# Designing a nanobody against a Thermus phosphohexomutase domain protein

The target is a Thermus protein containing an alpha-D-phosphohexomutase alpha/beta/alpha domain. Its site combines a largely hydrophobic helix, an exposed strand edge and loops bearing charged residues.

Target sequence: MGLEEDLRELHPLPHPLFYGVDPDPKPENLPTLLVLMKAVEPPAVGFALDGDADRLSVVLPGGEVMPPDRVLKALEEALKGKEVQGDGQGRYLFPWYLPEPDPFLAALLLMGKLL

Starting nanobody: DVQLVESGGGLVQAGGSLRVSCAASGRTSDILLTGWFRQAPGKEREFVAAIRWSNDKTYYADSVKGRFTISRDSAKNTVYLQMNSLKPEDTAVYYCAAFARPSAGHPSLLSGLGYWGQGTQVTVSS

Structure prediction before any mutation:
């Protein structure tokens, strides 16, 4: 199967990077999405939101969690001239729309950019 | 699984109107957000409009705001894009996309996968 070796190829993920999956550090929630994304054929993208729907985590094919700075760059490219702000912790704001994080809009834009 | 089927594309004169539909089937109660994208030949795919299923909050790209309206019929699990005042630059394949929870997800923990339809061609002639 090689799942342990495949997970070793991923950058070790501190618990704060998975705010959108489960704020409790229980491993059963996180490995399910990571295992799914390691098995999926590209193009594909997985998303996890926290319970308050503030934060978004993005998982790429192969099980890599996309770092927030790369997510922000992808959102900026998708928006072509409209502003997006990120706090480095998975919150993405669209000031031209509302002054609060919107992980649903972020996820949809990323679907369009990455798929 | 969630399946999305677009329909309603076609040929229309500039200034005209057209409505495209996105019918969802399967685990439709898990859908959180449905949106429309479009891709013209030789161009990158671009966002058009989206609607959140929980409260019908809508989102629009600037290029279509005021001309296009996204709406949802919850009884039919169908999302519509009403396109008015069409221009030749609206010519594209229009794709429906959805963000939906995995079937085993905890209700307070939101995670999901993106799903795409096959696309419907809209051609606006001058």
């Amino acid at each position: 199967m090689g799942l342990e070796e495949d997970l070793r190829e991923l950058h070790p993920l501190p618990h704060p990077l998975f705010y959108g999956v489960d704020p409790d550090p229980k491993p059963e929630n996180l490995p399910t999405l990571l295992v799914l994304m390691k098995a999926v054929e590209p193009p594909a993208v997985g998303f996890a939101l926290d319970g308050d729907a503030d934060r978004l985590s993005v998982v790429l094919p192969g099980g890599e969690v996309m770092p927030p700075d790369r997510v922000l760059k992808a959102l900026e490219e998708a928006l072509k001239g409209k502003e997006v702000q990120g706090d480095g912790q998975g919150r993405y704001l669209f000031p031209w729309y509302l002054p609060e994080p919107d992980p649903f809009l972020a996820a949809l834009l990323l679907m369009g950019k990455l798929l | 699984d969630v399946q999305l089927v677009e329909s309603g594309g076609g040929l229309v004169q500039a200034g005209g109107s057209l409505r495209v539909s996105c019918a969802a089937s399967g685990r439709t109660s898990d859908i959180l957000l449905t949106g429309w994208f479009r891709q013209a030949p030789g161009k990158e795919r671009e966002f058009v409009a989206a609607i959140r299923w929980s409260n019908d909050k809508t989102y629009y790209a600037d290029s279509v705001k005021g001309r296009f309206t996204i709406s949802r019929d919850s009884a039919k699990n169908t999302v519509y894009l009403q396109m008015n005042s069409l221009k030749p630059e609206d010519t594209a394949v229009y794709y429906c996309a959805a963000f939906a929870r995995p079937s085993a997800g905890h209700p307070s923990l939101l995670s999901g996968l993106g799903y795409w339809g096959q696309g419907t061609q809209v051609t606006v002639s001058s």

All structures and binding effects here are computed estimates, untested by experiment. Numbering is sequential along each chain, with no antibody scheme. Each candidate carries substitutions in the binder and is compared with the reference, the best design so far.

## CDR1 and CDR2 at the helix

How would binding shift if the binder took on L33E, R52K and L109P?

Prediction: It would probably change little, so the reference stays. Binder Glu33 gives up target Phe104 and gains a hydrogen bond to the Leu105 backbone, but sits near the like-charged Asp102. Binder Lys52 preserves the salt bridge to that aspartate. Pro109 loses target Val21, and the shifted pose trades backbone hydrogen bonds for new packing. Gains and losses may cancel.

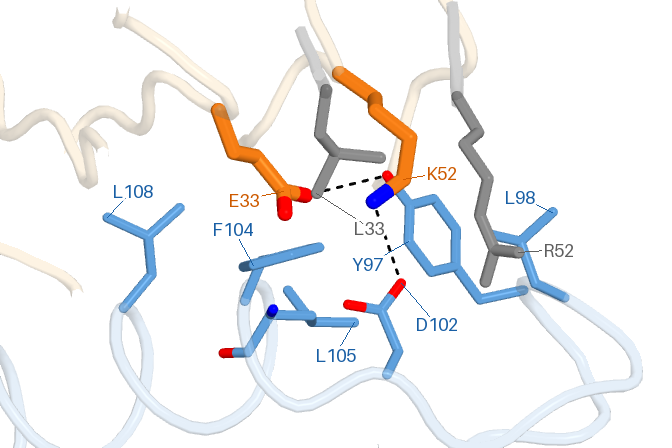
L33E and R52K near target Asp102, Phe104 and Leu108, with old side chains gray, new ones orange and target residues blue. Throughout, dashed lines are the polar contacts of just the one model drawn; the discussion ignores those that don't recur across predictions.

Do A50S, R52K and L113I reduce affinity?

Prediction: Yes, and no reliable pose emerges. In the reference, binder Ala50 rests on target Leu108, Arg52 pairs with target Asp102, and Leu113 grazes the site. A serine hydroxyl may suit the leucine surface poorly, though no substitution is tested alone.

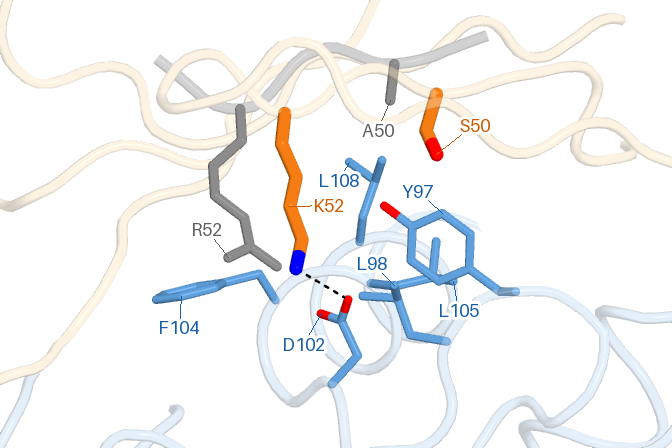
R52K and A50S beside target Asp102, Phe104 and Leu108.

## CDR3 between strand and helix

Is the effect of F99L, H106P and G112F positive, negative or null?

Prediction: Positive, making this the reference. Binder Phe112 keeps the glycine's backbone hydrogen bond to target Phe47 and adds packing on Phe47, Leu49, Phe104 and Ala107. Binder Leu99 leaves target Leu49 and reaches Leu108 and Met111, while position 106 stays out of contact. The new ring plausibly fills hydrophobic space that the smaller residue at 99 helps open.

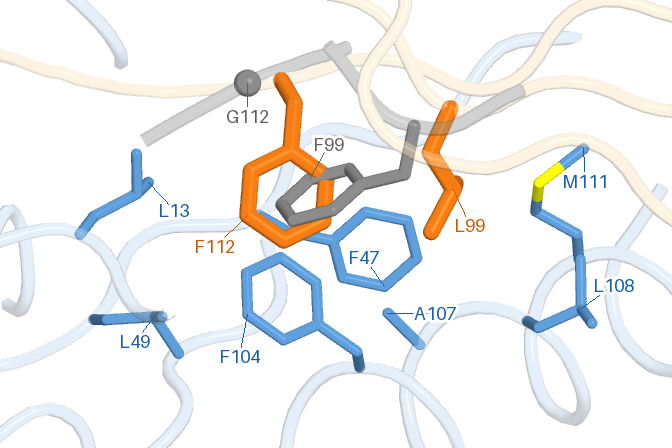
F99L and G112F among target Phe47, Leu49, Phe104, Ala107 and Met111.

What would L99R, P102M, P107N and L110F do to binding?

Prediction: It would likely weaken sharply, with no dependable pose. Binder Leu99 lies among hydrophobic target residues, where arginine's charge would be costly to bury. Replacing Pro102, which touches target Leu36, could also matter. Positions 107 and 110 contribute little contact beforehand.

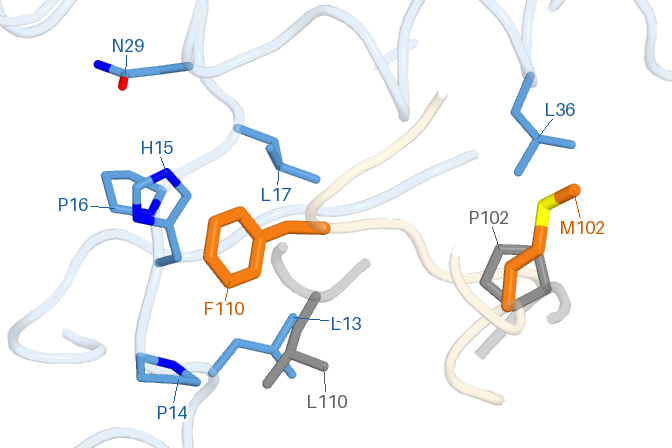
L110F and P102M overlaid on the earlier pose, near target Leu17, Asn29 and Leu36.

Does L109F lower affinity?

Prediction: No, it stays about level, and the reference is unchanged. Binder Leu109 only brushes target Asn29 and Thr32, and phenylalanine finds no lasting partner. Extra hydrophobic surface seems to offer little here.

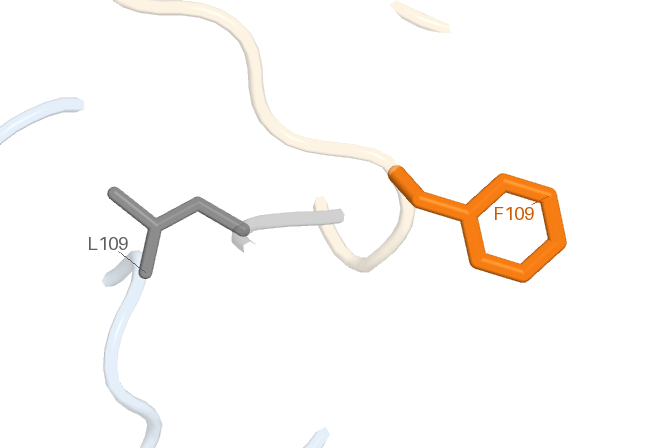
L109F with the old binder overlaid on the new pose, and no target residue near enough to draw.

## The helix face and the CDR3 loop

Is L33I positive, negative or neutral for affinity?

Prediction: Positive, and it is carried forward. Both binder side chains touch target Phe104 and Leu108, while the pose shifts and binder Phe47 loses target Leu108. The contacts do not explain the gain, though isoleucine's branching may fit better.

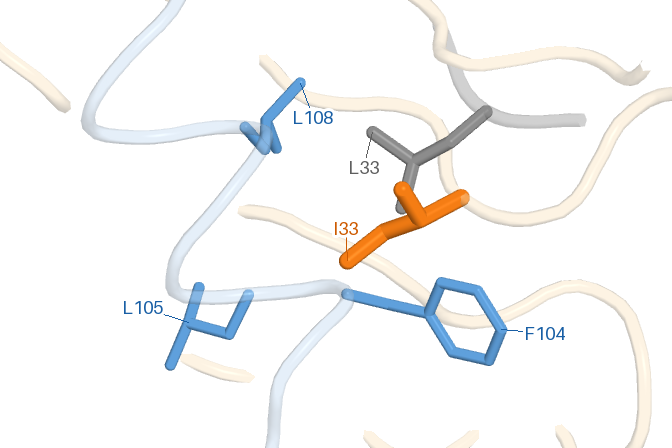
L33I against target Phe104, Leu105 and Leu108.

How would binding respond to L99F, P107S, L109G and F112I?

Prediction: It would likely weaken. Binder Phe99 picks up target Phe18 and Phe47 but loses Leu108, and positions 107 and 109 remain peripheral. Binder Ile112 retains none of the ring's contacts, suggesting that hydrophobicity alone is insufficient there.

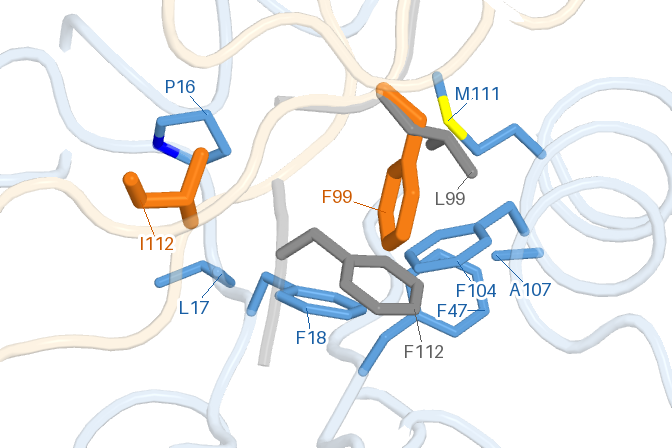
L99F and F112I near target Phe18, Phe47 and Phe104, with the old binder overlaid on the new pose.

Do S103P, A104G, P107S and G114S reduce affinity?

Prediction: No, they raise it, and this candidate becomes the reference. Binder Gly114 merely grazes target Met111, whereas Ser114 packs on it and hydrogen bonds to the Val45 backbone through both backbone and hydroxyl. The other three positions make no lasting contact. Framework packing grows as the pose shifts, though binder Arg52 loses its salt bridge. Serine is the likeliest contributor, but loop shape may also count.

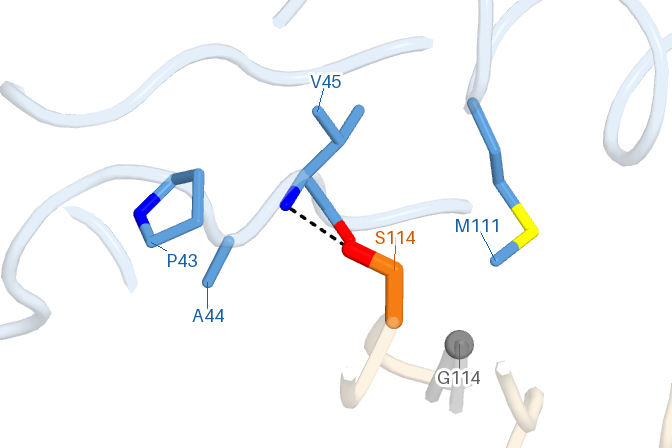
G114S beside target Pro43, Ala44, Val45 and Met111.

## Along the strand edge

Is the effect of L109A, S111A, F112V and S114L positive, negative or null?

Prediction: Strongly negative, without a credible pose. The replaced binder residues touch target Asn29 and line the strand from Val45 to Leu49. Valine probably underfills the space at 112, while leucine may crowd 114.

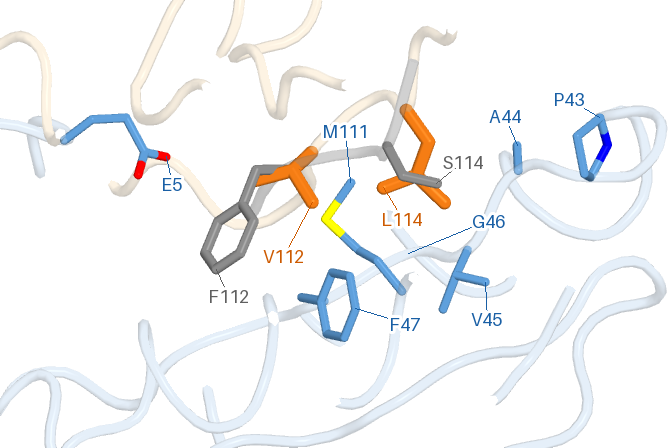
F112V and S114L overlaid on the earlier pose, near target Val45, Phe47 and Met111.

How would binding shift with S107P, S111A and F112A?

Prediction: It would likely fall steeply. Binder Ala112 keeps the backbone hydrogen bond to target Phe47 but loses all the ring's packing. Binder Ala111 moves from target Ala48 to Leu33, and 107 remains free. Strand pairing apparently cannot make up for the missing ring.

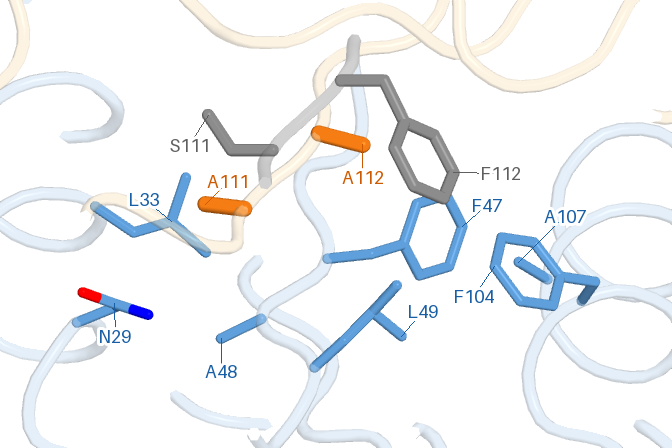
F112A and S111A near target Leu33, Phe47, Ala48 and Phe104.

Do A50W, T58F, S108V and L113F cost affinity?

Prediction: Yes, heavily, and the model settles on no pose. Binder Ala50 already meets target Leu108, so tryptophan may not fit. Binder Thr58 bonds to target Tyr97 through its backbone, while 108 and 113 touch little. Any of these larger residues could contribute.

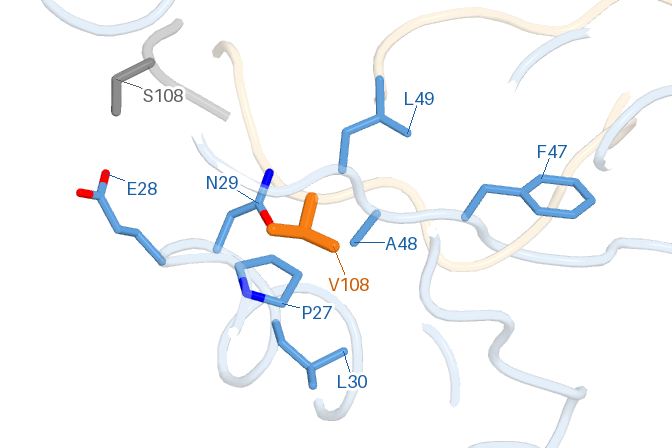
S108V overlaid on the earlier pose, near target Asn29, Ala48 and Leu49.

Is S114I positive, negative or neutral for affinity?

Prediction: Strongly negative, leaving no trustworthy pose. This lone substitution removes the hydroxyl that bonds to target Val45. Since glycine is tolerated earlier, isoleucine's bulk beside the strand and target Met111 is probably the larger problem.

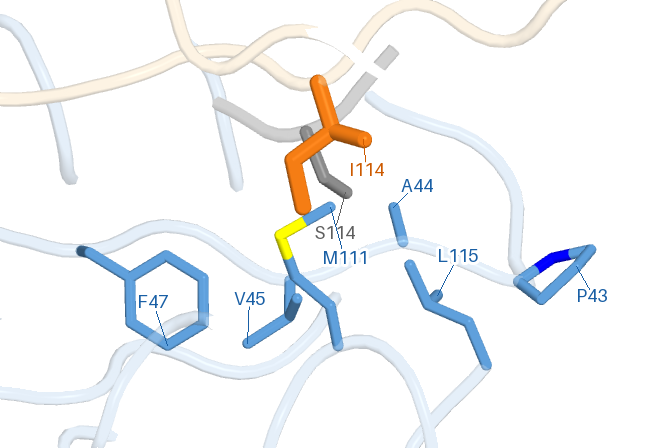
S114I near target Val45, Phe47 and Met111.

## The rim and the central contacts

What would T28K, R52P, S107N and L110S do to binding?

Prediction: It would probably strengthen, making this the reference. Binder Ser110 keeps the backbone pairing with target Leu49 but loses leucine's packing there and a hydrogen bond to Asn29. Binder Pro52 gives up target Phe104, and 28 and 107 stay out of contact. Binder Trp116 gains target Gly112 as binder Phe47 loses target Leu109. These contacts leave the improvement unexplained.

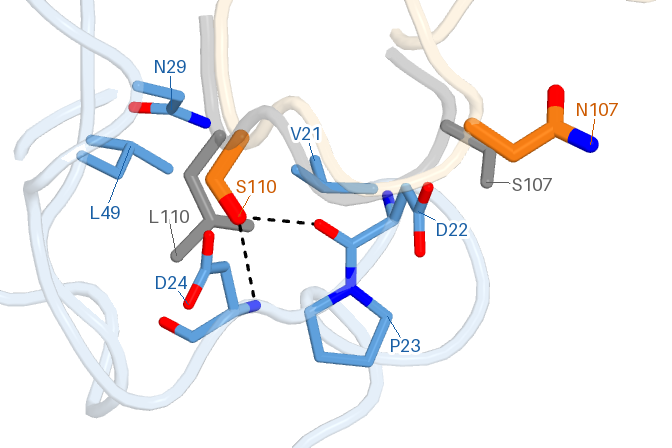
L110S and S107N near target Pro23, Asn29 and Leu49, with the old binder overlaid on the new pose.

Do L32T, P106K, S108H and F112Y reduce affinity?

Prediction: Yes, greatly. Binder Tyr112 still touches target Leu49 and Phe104, but loses Ala107 and both the packing and hydrogen bond with Phe47. The other positions hardly meet the target. The added hydroxyl may be unwelcome in this hydrophobic space.

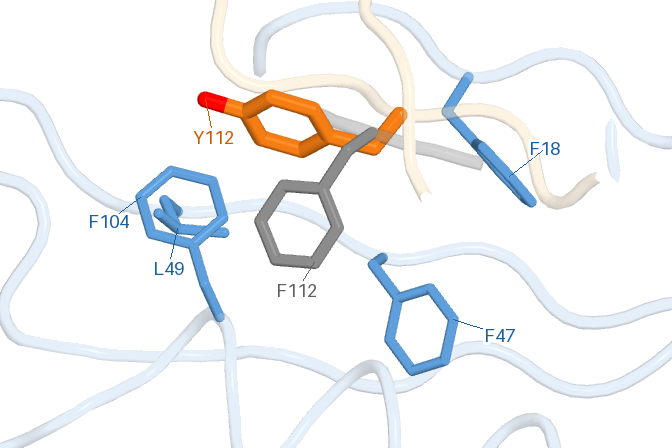
F112Y near target Phe47, Leu49 and Phe104, with the old binder overlaid on the new pose.

Is the effect of Y59V, R101H and S110G positive, negative or null?

Prediction: Negative. Binder Val59 keeps target Tyr97 and Leu105 and gains Trp96, but loses Leu108 and the hydrogen bond to Asp102. Binder Gly110 preserves its backbone pairing, and 101 remains free. Losing tyrosine's reach and hydroxyl is the likeliest cause, and framework packing also diminishes.

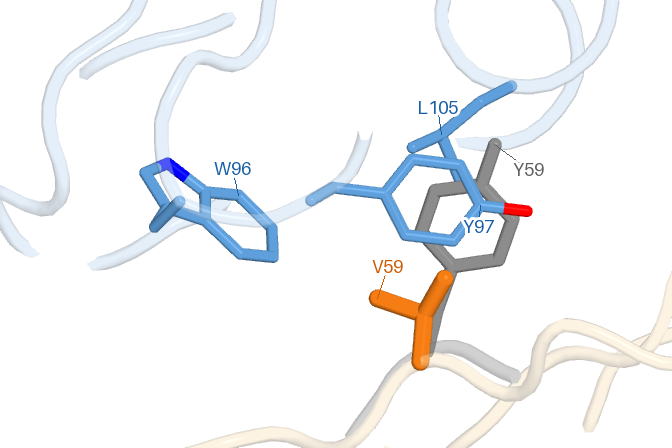
Y59V near target Trp96, Tyr97 and Leu105, with the old binder overlaid on the new pose.

How would binding shift if the binder took on L99E, N107P, S110L and S111A?

Prediction: It would likely weaken drastically, with no convincing pose. Binder Pro107 and Leu110 both occur in earlier references, so suspicion falls on placing glutamate against target Phe47, Leu108 and Met111. Replacing binder Ser111, which rests on target Ala48, may add to the loss.

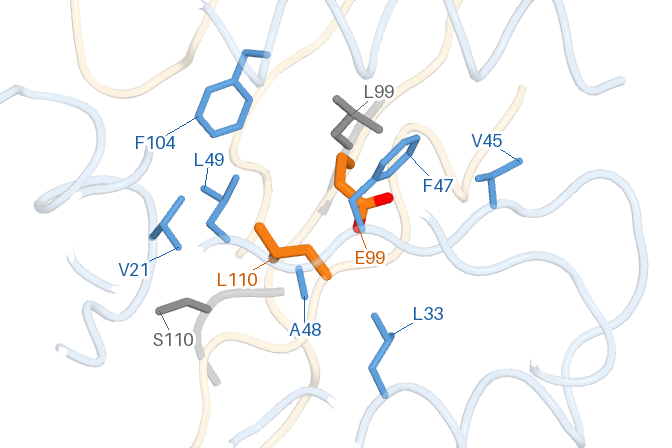
S110L and L99E overlaid on the earlier pose, near target Phe47, Ala48 and Leu49.

## What this target wants

The best design is the candidate that adds T28K, R52P, S107N and L110S to the earlier gains. It has a confidently modelled interface and is predicted to bind far better than the start.

Final nanobody: DVQLVESGGGLVQAGGSLRVSCAASGRKSDILITGWFRQAPGKEREFVAAIPWSNDKTYYADSVKGRFTISRDSAKNTVYLQMNSLKPEDTAVYYCAALARPPGGPNSLSSFLSYWGQGTQVTVSS

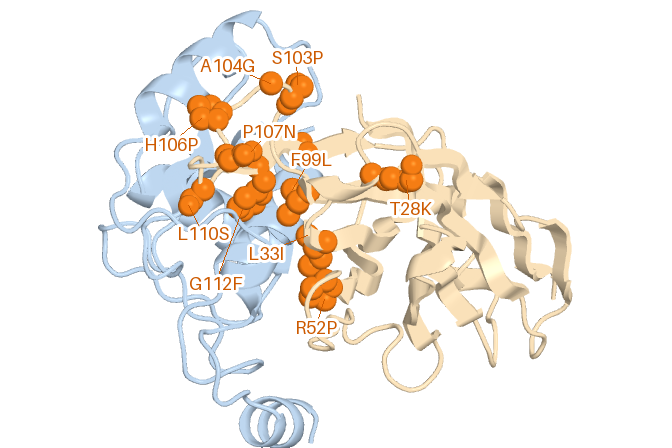
The final complex, with the target pale blue, the binder pale orange and side chains that differ from the start as orange spheres.

The predictions favor a CDR3 whose backbone at 110, 112 and 114 pairs with target Leu49, Phe47 and Val45. They favor phenylalanine at binder 112 between strand and helix, leucine at 99 beside it, and a small serine at 114. On the helix, they favor binder Ile33 against target Phe104, a compact Ala50 against Leu108, and Tyr59 reaching Asp102. Framework Phe37, Phe47 and Trp116 extend the hydrophobic contact, while binder Lys57 and Asp62 form salt bridges with target Asp102 and Lys82.

The predictions argue against bulk at binder 114, with isoleucine the one case tested alone. Combined substitutions also suggest avoiding charge at 99, smaller or hydroxyl-bearing replacements for Phe112, and changes to Ala50, Tyr59 or Ser111.